Target, a resolvase/invertase-type recombinase catalytic domain-containing protein from Frankiaceae: MPRTVYGYISSEHADEAEIERLHDQLTQHASAEGLTLAEIFVDRRMPPGRIIRPGLTVLLDAVIRSEAAGVLVADLDHLSSLPAVRRAIEVQIEILGAELLTTTAHPGAAGATSPPTSPAIPLQRPA

Starting design, a 72-residue minibinder: SLALRLAKIFLATSIAAARAYQGEIFRKAAELLGGGERERAFEEIDKVEEGFEEYFIKVAEVVEEMERRERQ

Computed backbone of the complex, before any changes:
Amino acid sequence: MPRTVYGYISSEHADEAEIERLHDQLTQHASAEGLTLAEIFVDRRMPPGRIIRPGLTVLLDAVIRSEAAGVLVADLDHLSSLPAVRRAIEVQIEILGAELLTTTAHPGAAGATSPPTSPAIPLQRPA
Amino acid sequence: SLALRLAKIFLATSIAAARAYQGEIFRKAAELLGGGERERAFEEIDKVEEGFEEYFIKVAEVVEEMERRERQ
Repeated sequence: MPRTVYGYISSEHADEAEIERLHDQLTQHASAEGLTLAEIFVDRRMPPGRIIRPGLTVLLDAVIRSEAAGVLVADLDHLSSLPAVRRAIEVQIEILGAELLTTTAHPGAAGATSPPTSPAIPLQRPA
Repeated sequence: SLALRLAKIFLATSIAAARAYQGEIFRKAAELLGGGERERAFEEIDKVEEGFEEYFIKVAEVVEEMERRERQ
């Protein structure tokens, strides 16, 4: 099922080569996953403590208007290096009903010390 | 849990309100002021926003802690 996503890039130092590389990375990931990447929004020179950002604001408005399924970033660290700021941004996306996707998955880290997952079976299959 | 869901809603709606407030005030300052007066207004508005952001960080930390407890 094709899903519409909006991309997001934050560059603390407005490094245009890095922004271009991340743009290509998001585009390639969306193509590989069969996602419709409608637009990529960019914030430049954002200190890690900033939660309210111009590009992110326009992105969130686009999510609301289009009822897009998700937001695509390269890594959650690119939202902010501060965990609480990342969580604040994640919660905003979650409350809108959109999914936050990354191009760099880290499934092994999530399970390193956890007890076995519950054997519970979903009542219905994900589509 | 209901408490966690309400905390997330509180955080998201509070940030949205601050974002709307900031947009209006910056726009008004740009329309009504010029030169050094506008620059000073922007600086004061930025200080208020920093206070909002510090508060939001604290609320987000509470949300993280609540989520941690629910995973246990």

The site comprises a helical stretch of the target from P83 to I95, a loop from G49 to I52, and the nearby helical residue T57. It is largely nonpolar, with charges at R50, R87 and E94, and the binder meets it with two helices. All structures and effects on binding are a prediction model's presumably reasonable guesses, not measurements.

## A12V

Binder A12, in helix 1, rests against target I95. With the replacement A12V, computed binding goes down. Valine reaches target V91 and Q92 as well as I95, and binder R19 gains a hydrogen bond to target T57. The added contacts bring no benefit, perhaps because the branched side chain crowds a close fit.

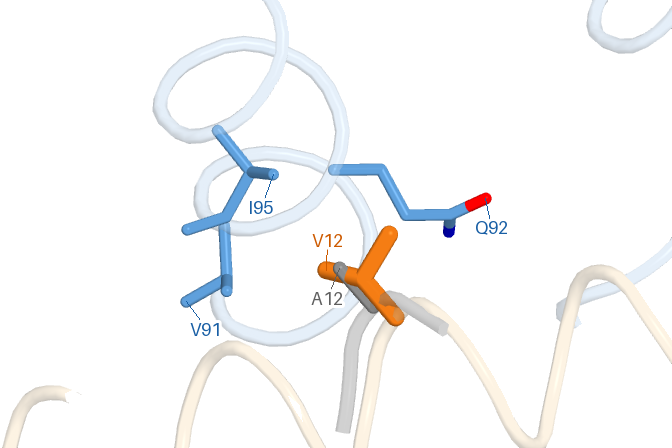
A12V, with the old side chain in gray, the new one in orange, and target V91, Q92 and I95 in blue. Each close-up shows one of several predicted models, with close polar atoms joined by dashes; a bond that most other predictions lack is treated as absent in the text.

## E64K

E64K reverses the charge of a binder helix 2 residue that lies against target R87. The replacement is predicted to be harmless, and the starting design remains the running best. Lysine touches target P83 and R87, which suggests that charge matters little here.

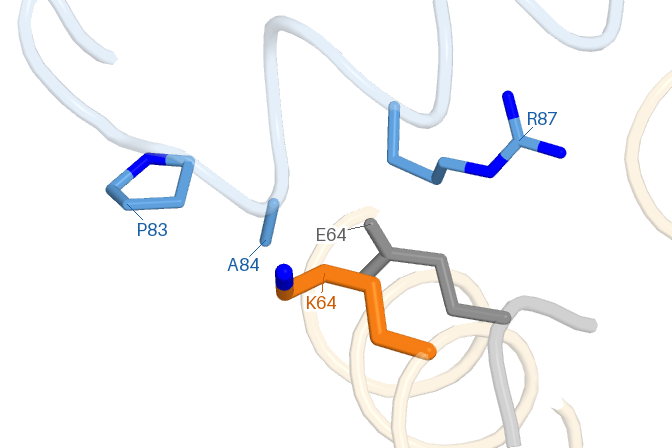
E64K beside target P83, A84 and R87.

## E53I

Binder E53, in helix 2, contacts target R50 and I51 and hydrogen-bonds to the backbone of I51 and I52. Predicted affinity is far lower for E53I. Isoleucine keeps only the R50 contact. Losing the backbone bonds probably outweighs the gains elsewhere, which include a salt bridge from binder E49 to target R50.

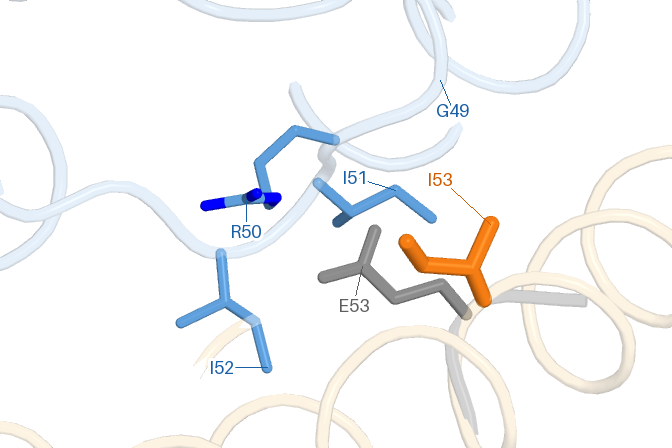
E53I with target G49, R50, I51 and I52.

## E64M

This mutant puts methionine in place of binder E64, the neighbor of target R87. The modelled interface improves, and E64M is carried forward in the running best. Methionine spans target P83, A84 and R87, so its flexible, nonpolar chain likely covers this patch better than glutamate or lysine does.

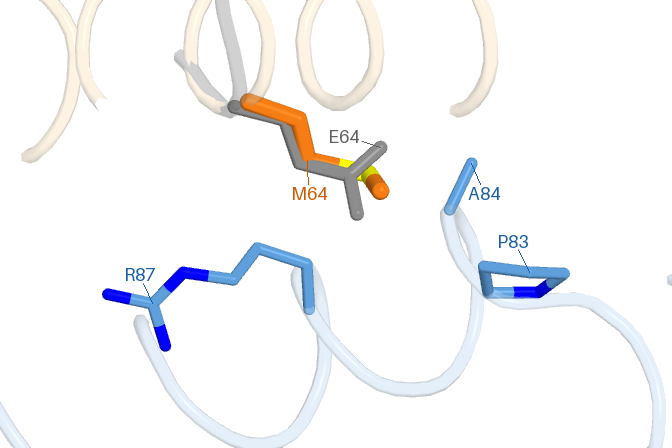
E64M with target P83, A84 and R87.

## L11S

In binder helix 1, L11 sits on target A88 and V91. Computed binding drops sharply with L11S, and the mutant cannot be placed reliably on the target. A small polar serine presumably leaves this hydrophobic surface uncovered.

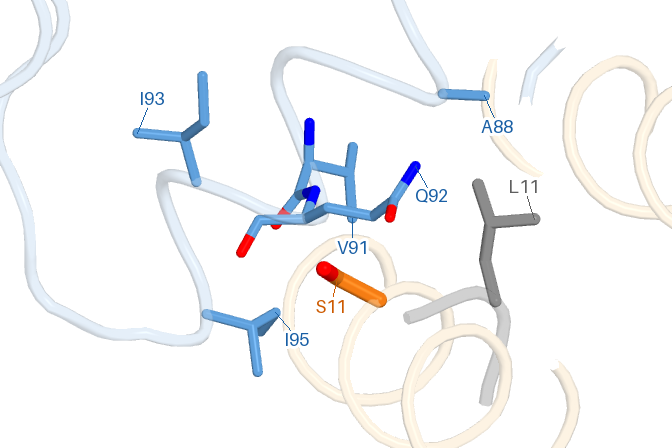
L11S laid onto the earlier design's pose, with target A88, V91, Q92, I93 and I95.

## A60W

A60W introduces tryptophan where binder helix 2 meets target A84 and A88. It is predicted to be very harmful. No dependable binding pose emerges, probably because the helices lie too close together to admit a bulky ring.

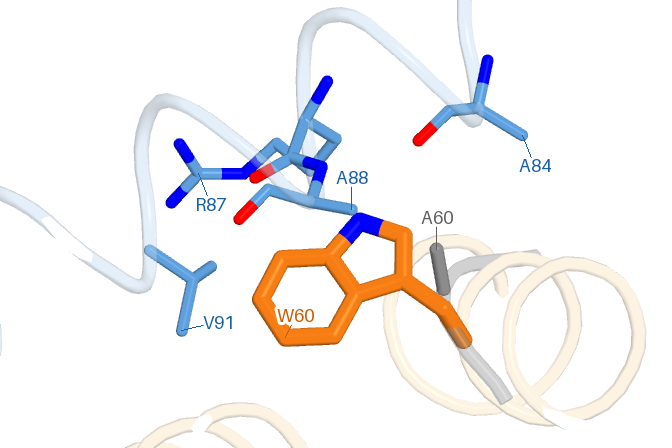
A60W superimposed on the earlier pose, with target A84, R87, A88 and V91.

## M64V

Binder M64, which covers target P83, A84 and R87, becomes valine. Predicted affinity is lower, so methionine stays. Valine retains only R87, although binder R19 gains a hydrogen bond to target T57. Nonpolar character alone seems insufficient without methionine's reach.

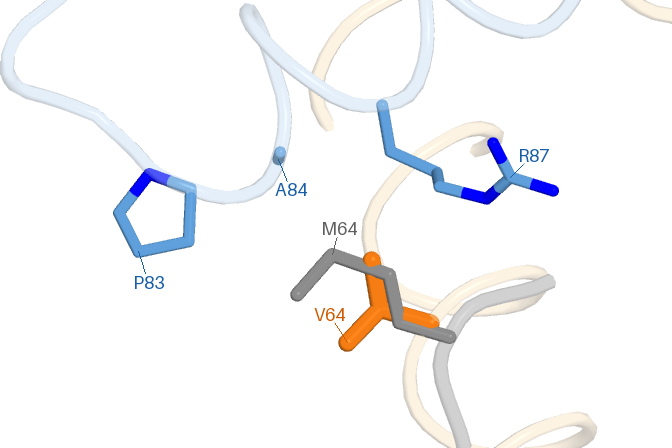
M64V near target P83, A84 and R87.

## I57V

I57V shortens a binder helix 2 side chain that rests on target V85. Computed binding is essentially unchanged, and the running best keeps isoleucine. Valine only grazes target I51, A84 and V85, suggesting that firm packing here is dispensable.

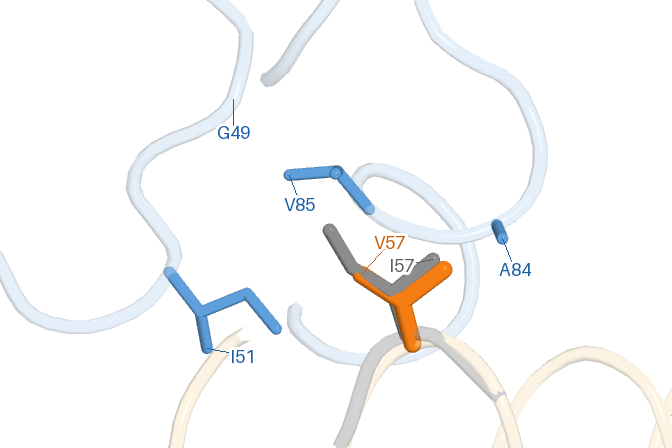
I57V with target G49, I51, A84 and V85.

## I9V

Binder I9, in helix 1, makes only faint contact with target I95. I9V is predicted to be harmless but is not carried forward. Valine's contact is similarly faint, as befits a position at the edge of the interface.

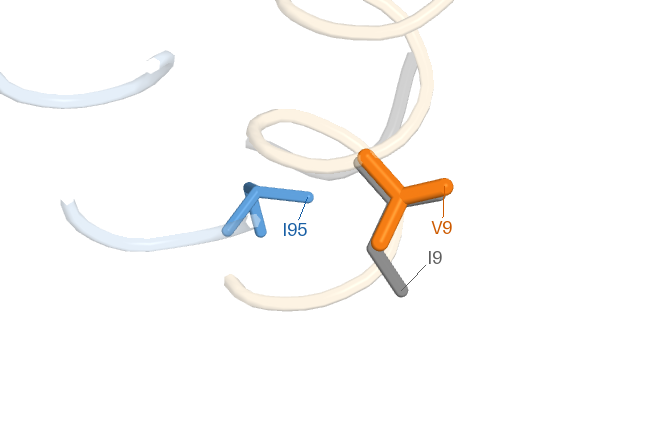
I9V beside target I95.

## A60I

Isoleucine replaces binder A60, which faces target A84 and A88. The modelled interface deteriorates greatly. The new side chain also touches target R87, but binder L11 loses target A88, binder E53 loses its bond to the target I52 backbone, and binder E67 no longer packs against R87. The extra bulk appears to lever other contacts apart.

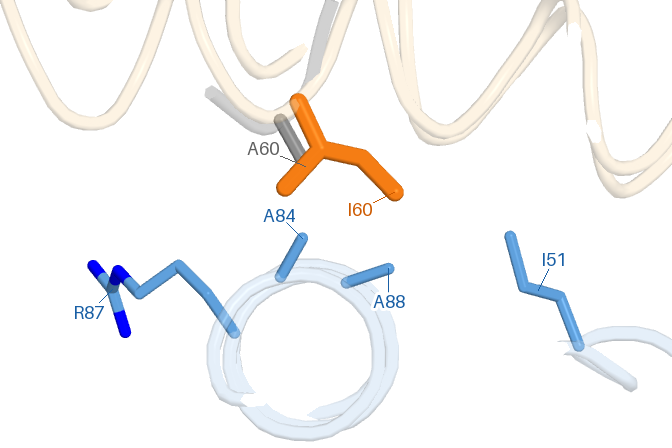
A60I with target I51, A84, R87 and A88.

## E53Q

E53Q removes the charge from the binder residue that touches target R50 and I51 and bonds to the loop backbone. Predicted affinity holds steady, and the running best retains glutamate. Glutamine keeps the R50 contact and the hydrogen bonds to target I51 and I52. Together with E53I, this suggests that these bonds matter more than the charge.

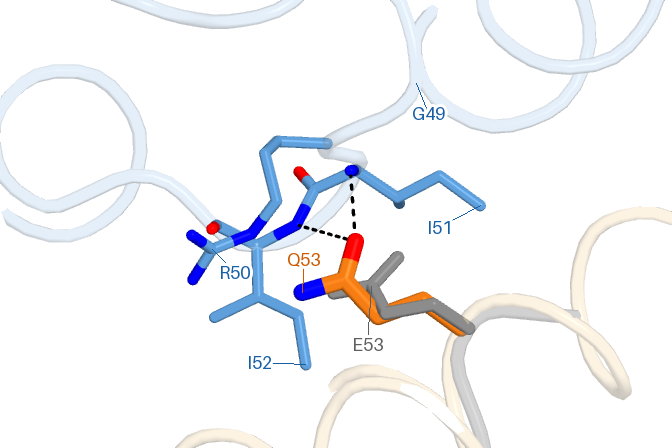
E53Q beside target G49, R50, I51 and I52.

## A60V

Here binder A60, set against target A84 and A88, becomes valine. Computed binding goes down, though less than with isoleucine. Valine adds a contact with target R87, while binder L11 and E67 lose their packing against target A88 and R87, respectively. Even a modest increase in size seems to disturb the fit.

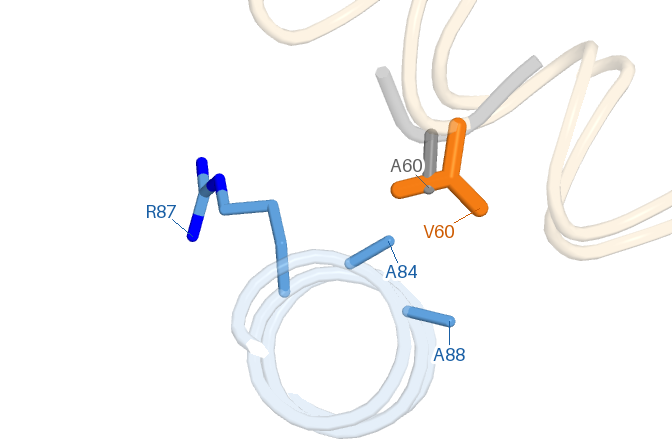
A60V with target A84, R87 and A88.

## A60H

A60H places a polar ring at the binder position contacting target A84 and A88. Predicted affinity is much lower, and the binder's placement becomes uncertain. As with tryptophan, lack of room is the likely cause.

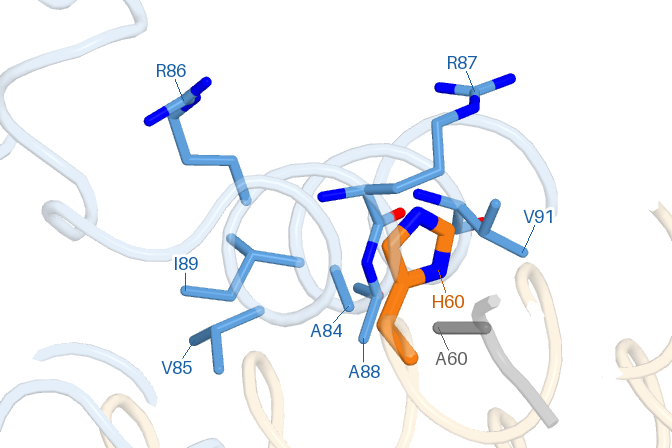
A60H laid onto the earlier pose, with target A84, V85, R86, R87, A88, I89 and V91.

## A60L

Leucine, which branches farther from the backbone than valine, replaces binder A60 opposite target A84 and A88. This replacement is predicted to be severely harmful. The mutant has no trustworthy pose, so moving the branch point apparently does not relieve the crowding.

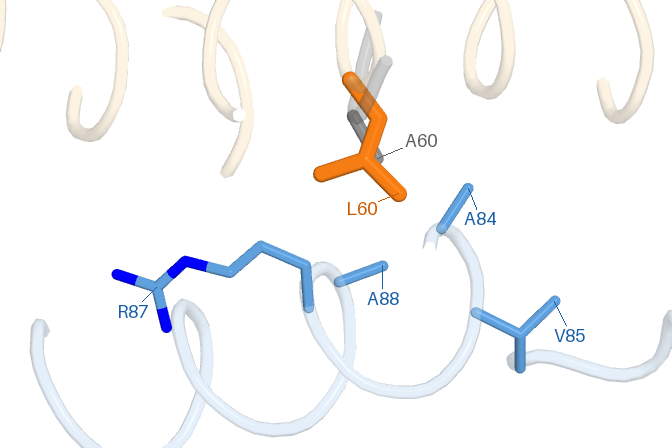
A60L overlaid on the earlier pose, with target A84, V85, R87 and A88.

## E67H

Binder E67, in helix 2, lies against target R87 and forms a salt bridge with it. With E67H, computed binding falls steeply, and no reliable complex is predicted. Histidine is shorter and mostly neutral, so loss of the charge pair is a plausible explanation.

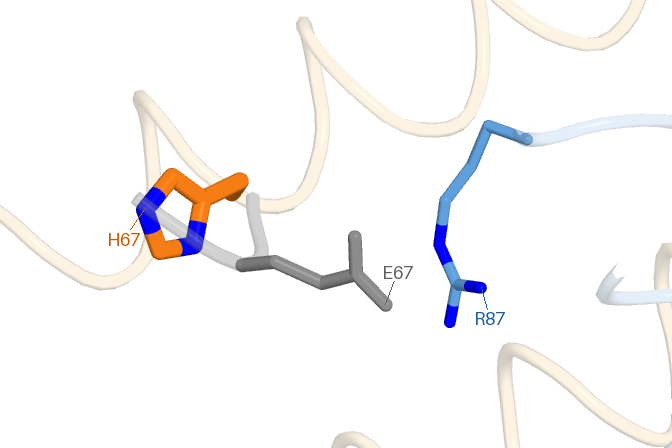
E67H placed on the earlier pose, with target R87.

## L11W

L11W enlarges the binder side chain that covers target A88 and V91. Predicted affinity is far lower, and the bound arrangement is uncertain. Tryptophan is probably too large for a space that serine underfills.

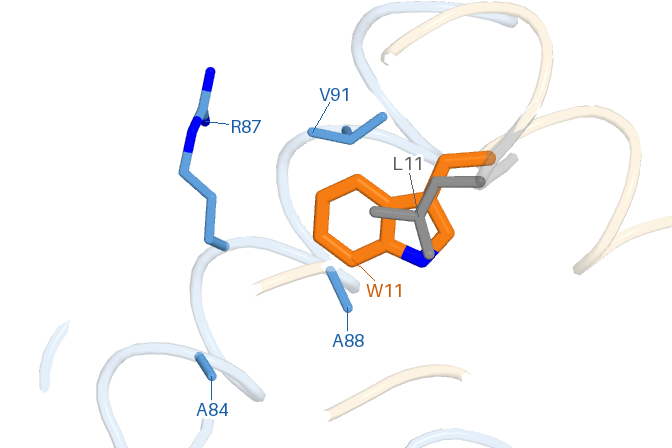
L11W superimposed on the earlier pose, with target A84, R87, A88 and V91.

## Q22L

Binder Q22, in helix 1, just brushes target I52. Q22L is predicted to be helpful and joins the running best. Leucine also touches I52 only lightly, so the contacts do not explain the gain. Its strong helix-forming tendency may contribute.

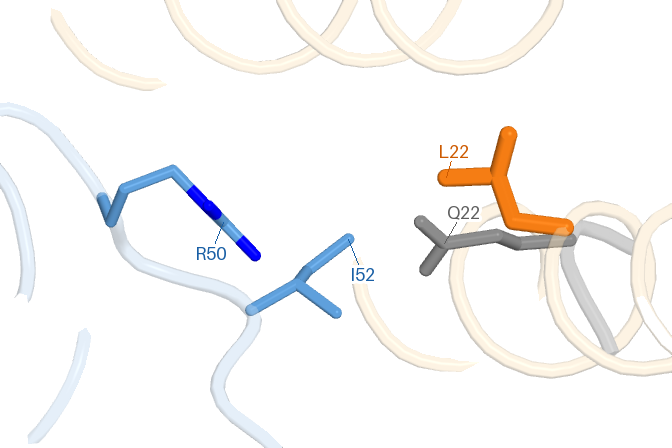
Q22L near target R50 and I52.

## The final design and the target's preferences

The best design overall carries E64M and Q22L, and its predicted affinity is far higher than that of the start: SLALRLAKIFLATSIAAARAYLGEIFRKAAELLGGGERERAFEEIDKVEEGFEEYFIKVAEVVMEMERRERQ

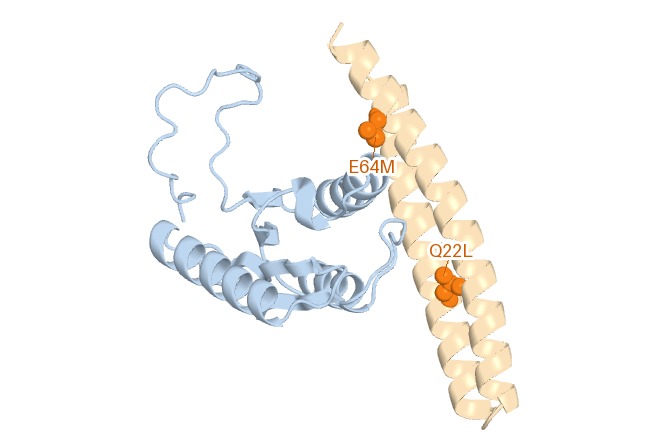
The final complex, with the target in pale blue, the binder in pale orange, and the side chains from E64M and Q22L as orange spheres.

The predictions favor a close, mostly nonpolar fit along the target helix. Binder position 60 is best left as alanine against target A84 and A88, since every larger residue tried lowers computed binding. Binder position 11 favors leucine over both serine and tryptophan, position 12 favors alanine over valine, and position 64 favors methionine, which reaches across target P83, A84 and R87. Leucine is preferred to glutamine at binder position 22, while positions 9 and 57 tolerate valine.

Among polar contacts, the predictions favor glutamate or glutamine at binder position 53, bonded to the backbone of target I51 and I52, and glutamate at position 67, paired with target R87. The final model also has salt bridges from binder E49 and E53 to target R50 and from binder K8 to target E94. Binder I15 packs against target I51 and Q92, and binder R19 hydrogen-bonds to Q92, although K8, I15, R19 and E49 are untested by replacement. The changes to avoid are those that add bulk where the helices approach closely, shrink binder L11 to a polar stub, or remove the loop hydrogen bonds or the salt bridge to target R87.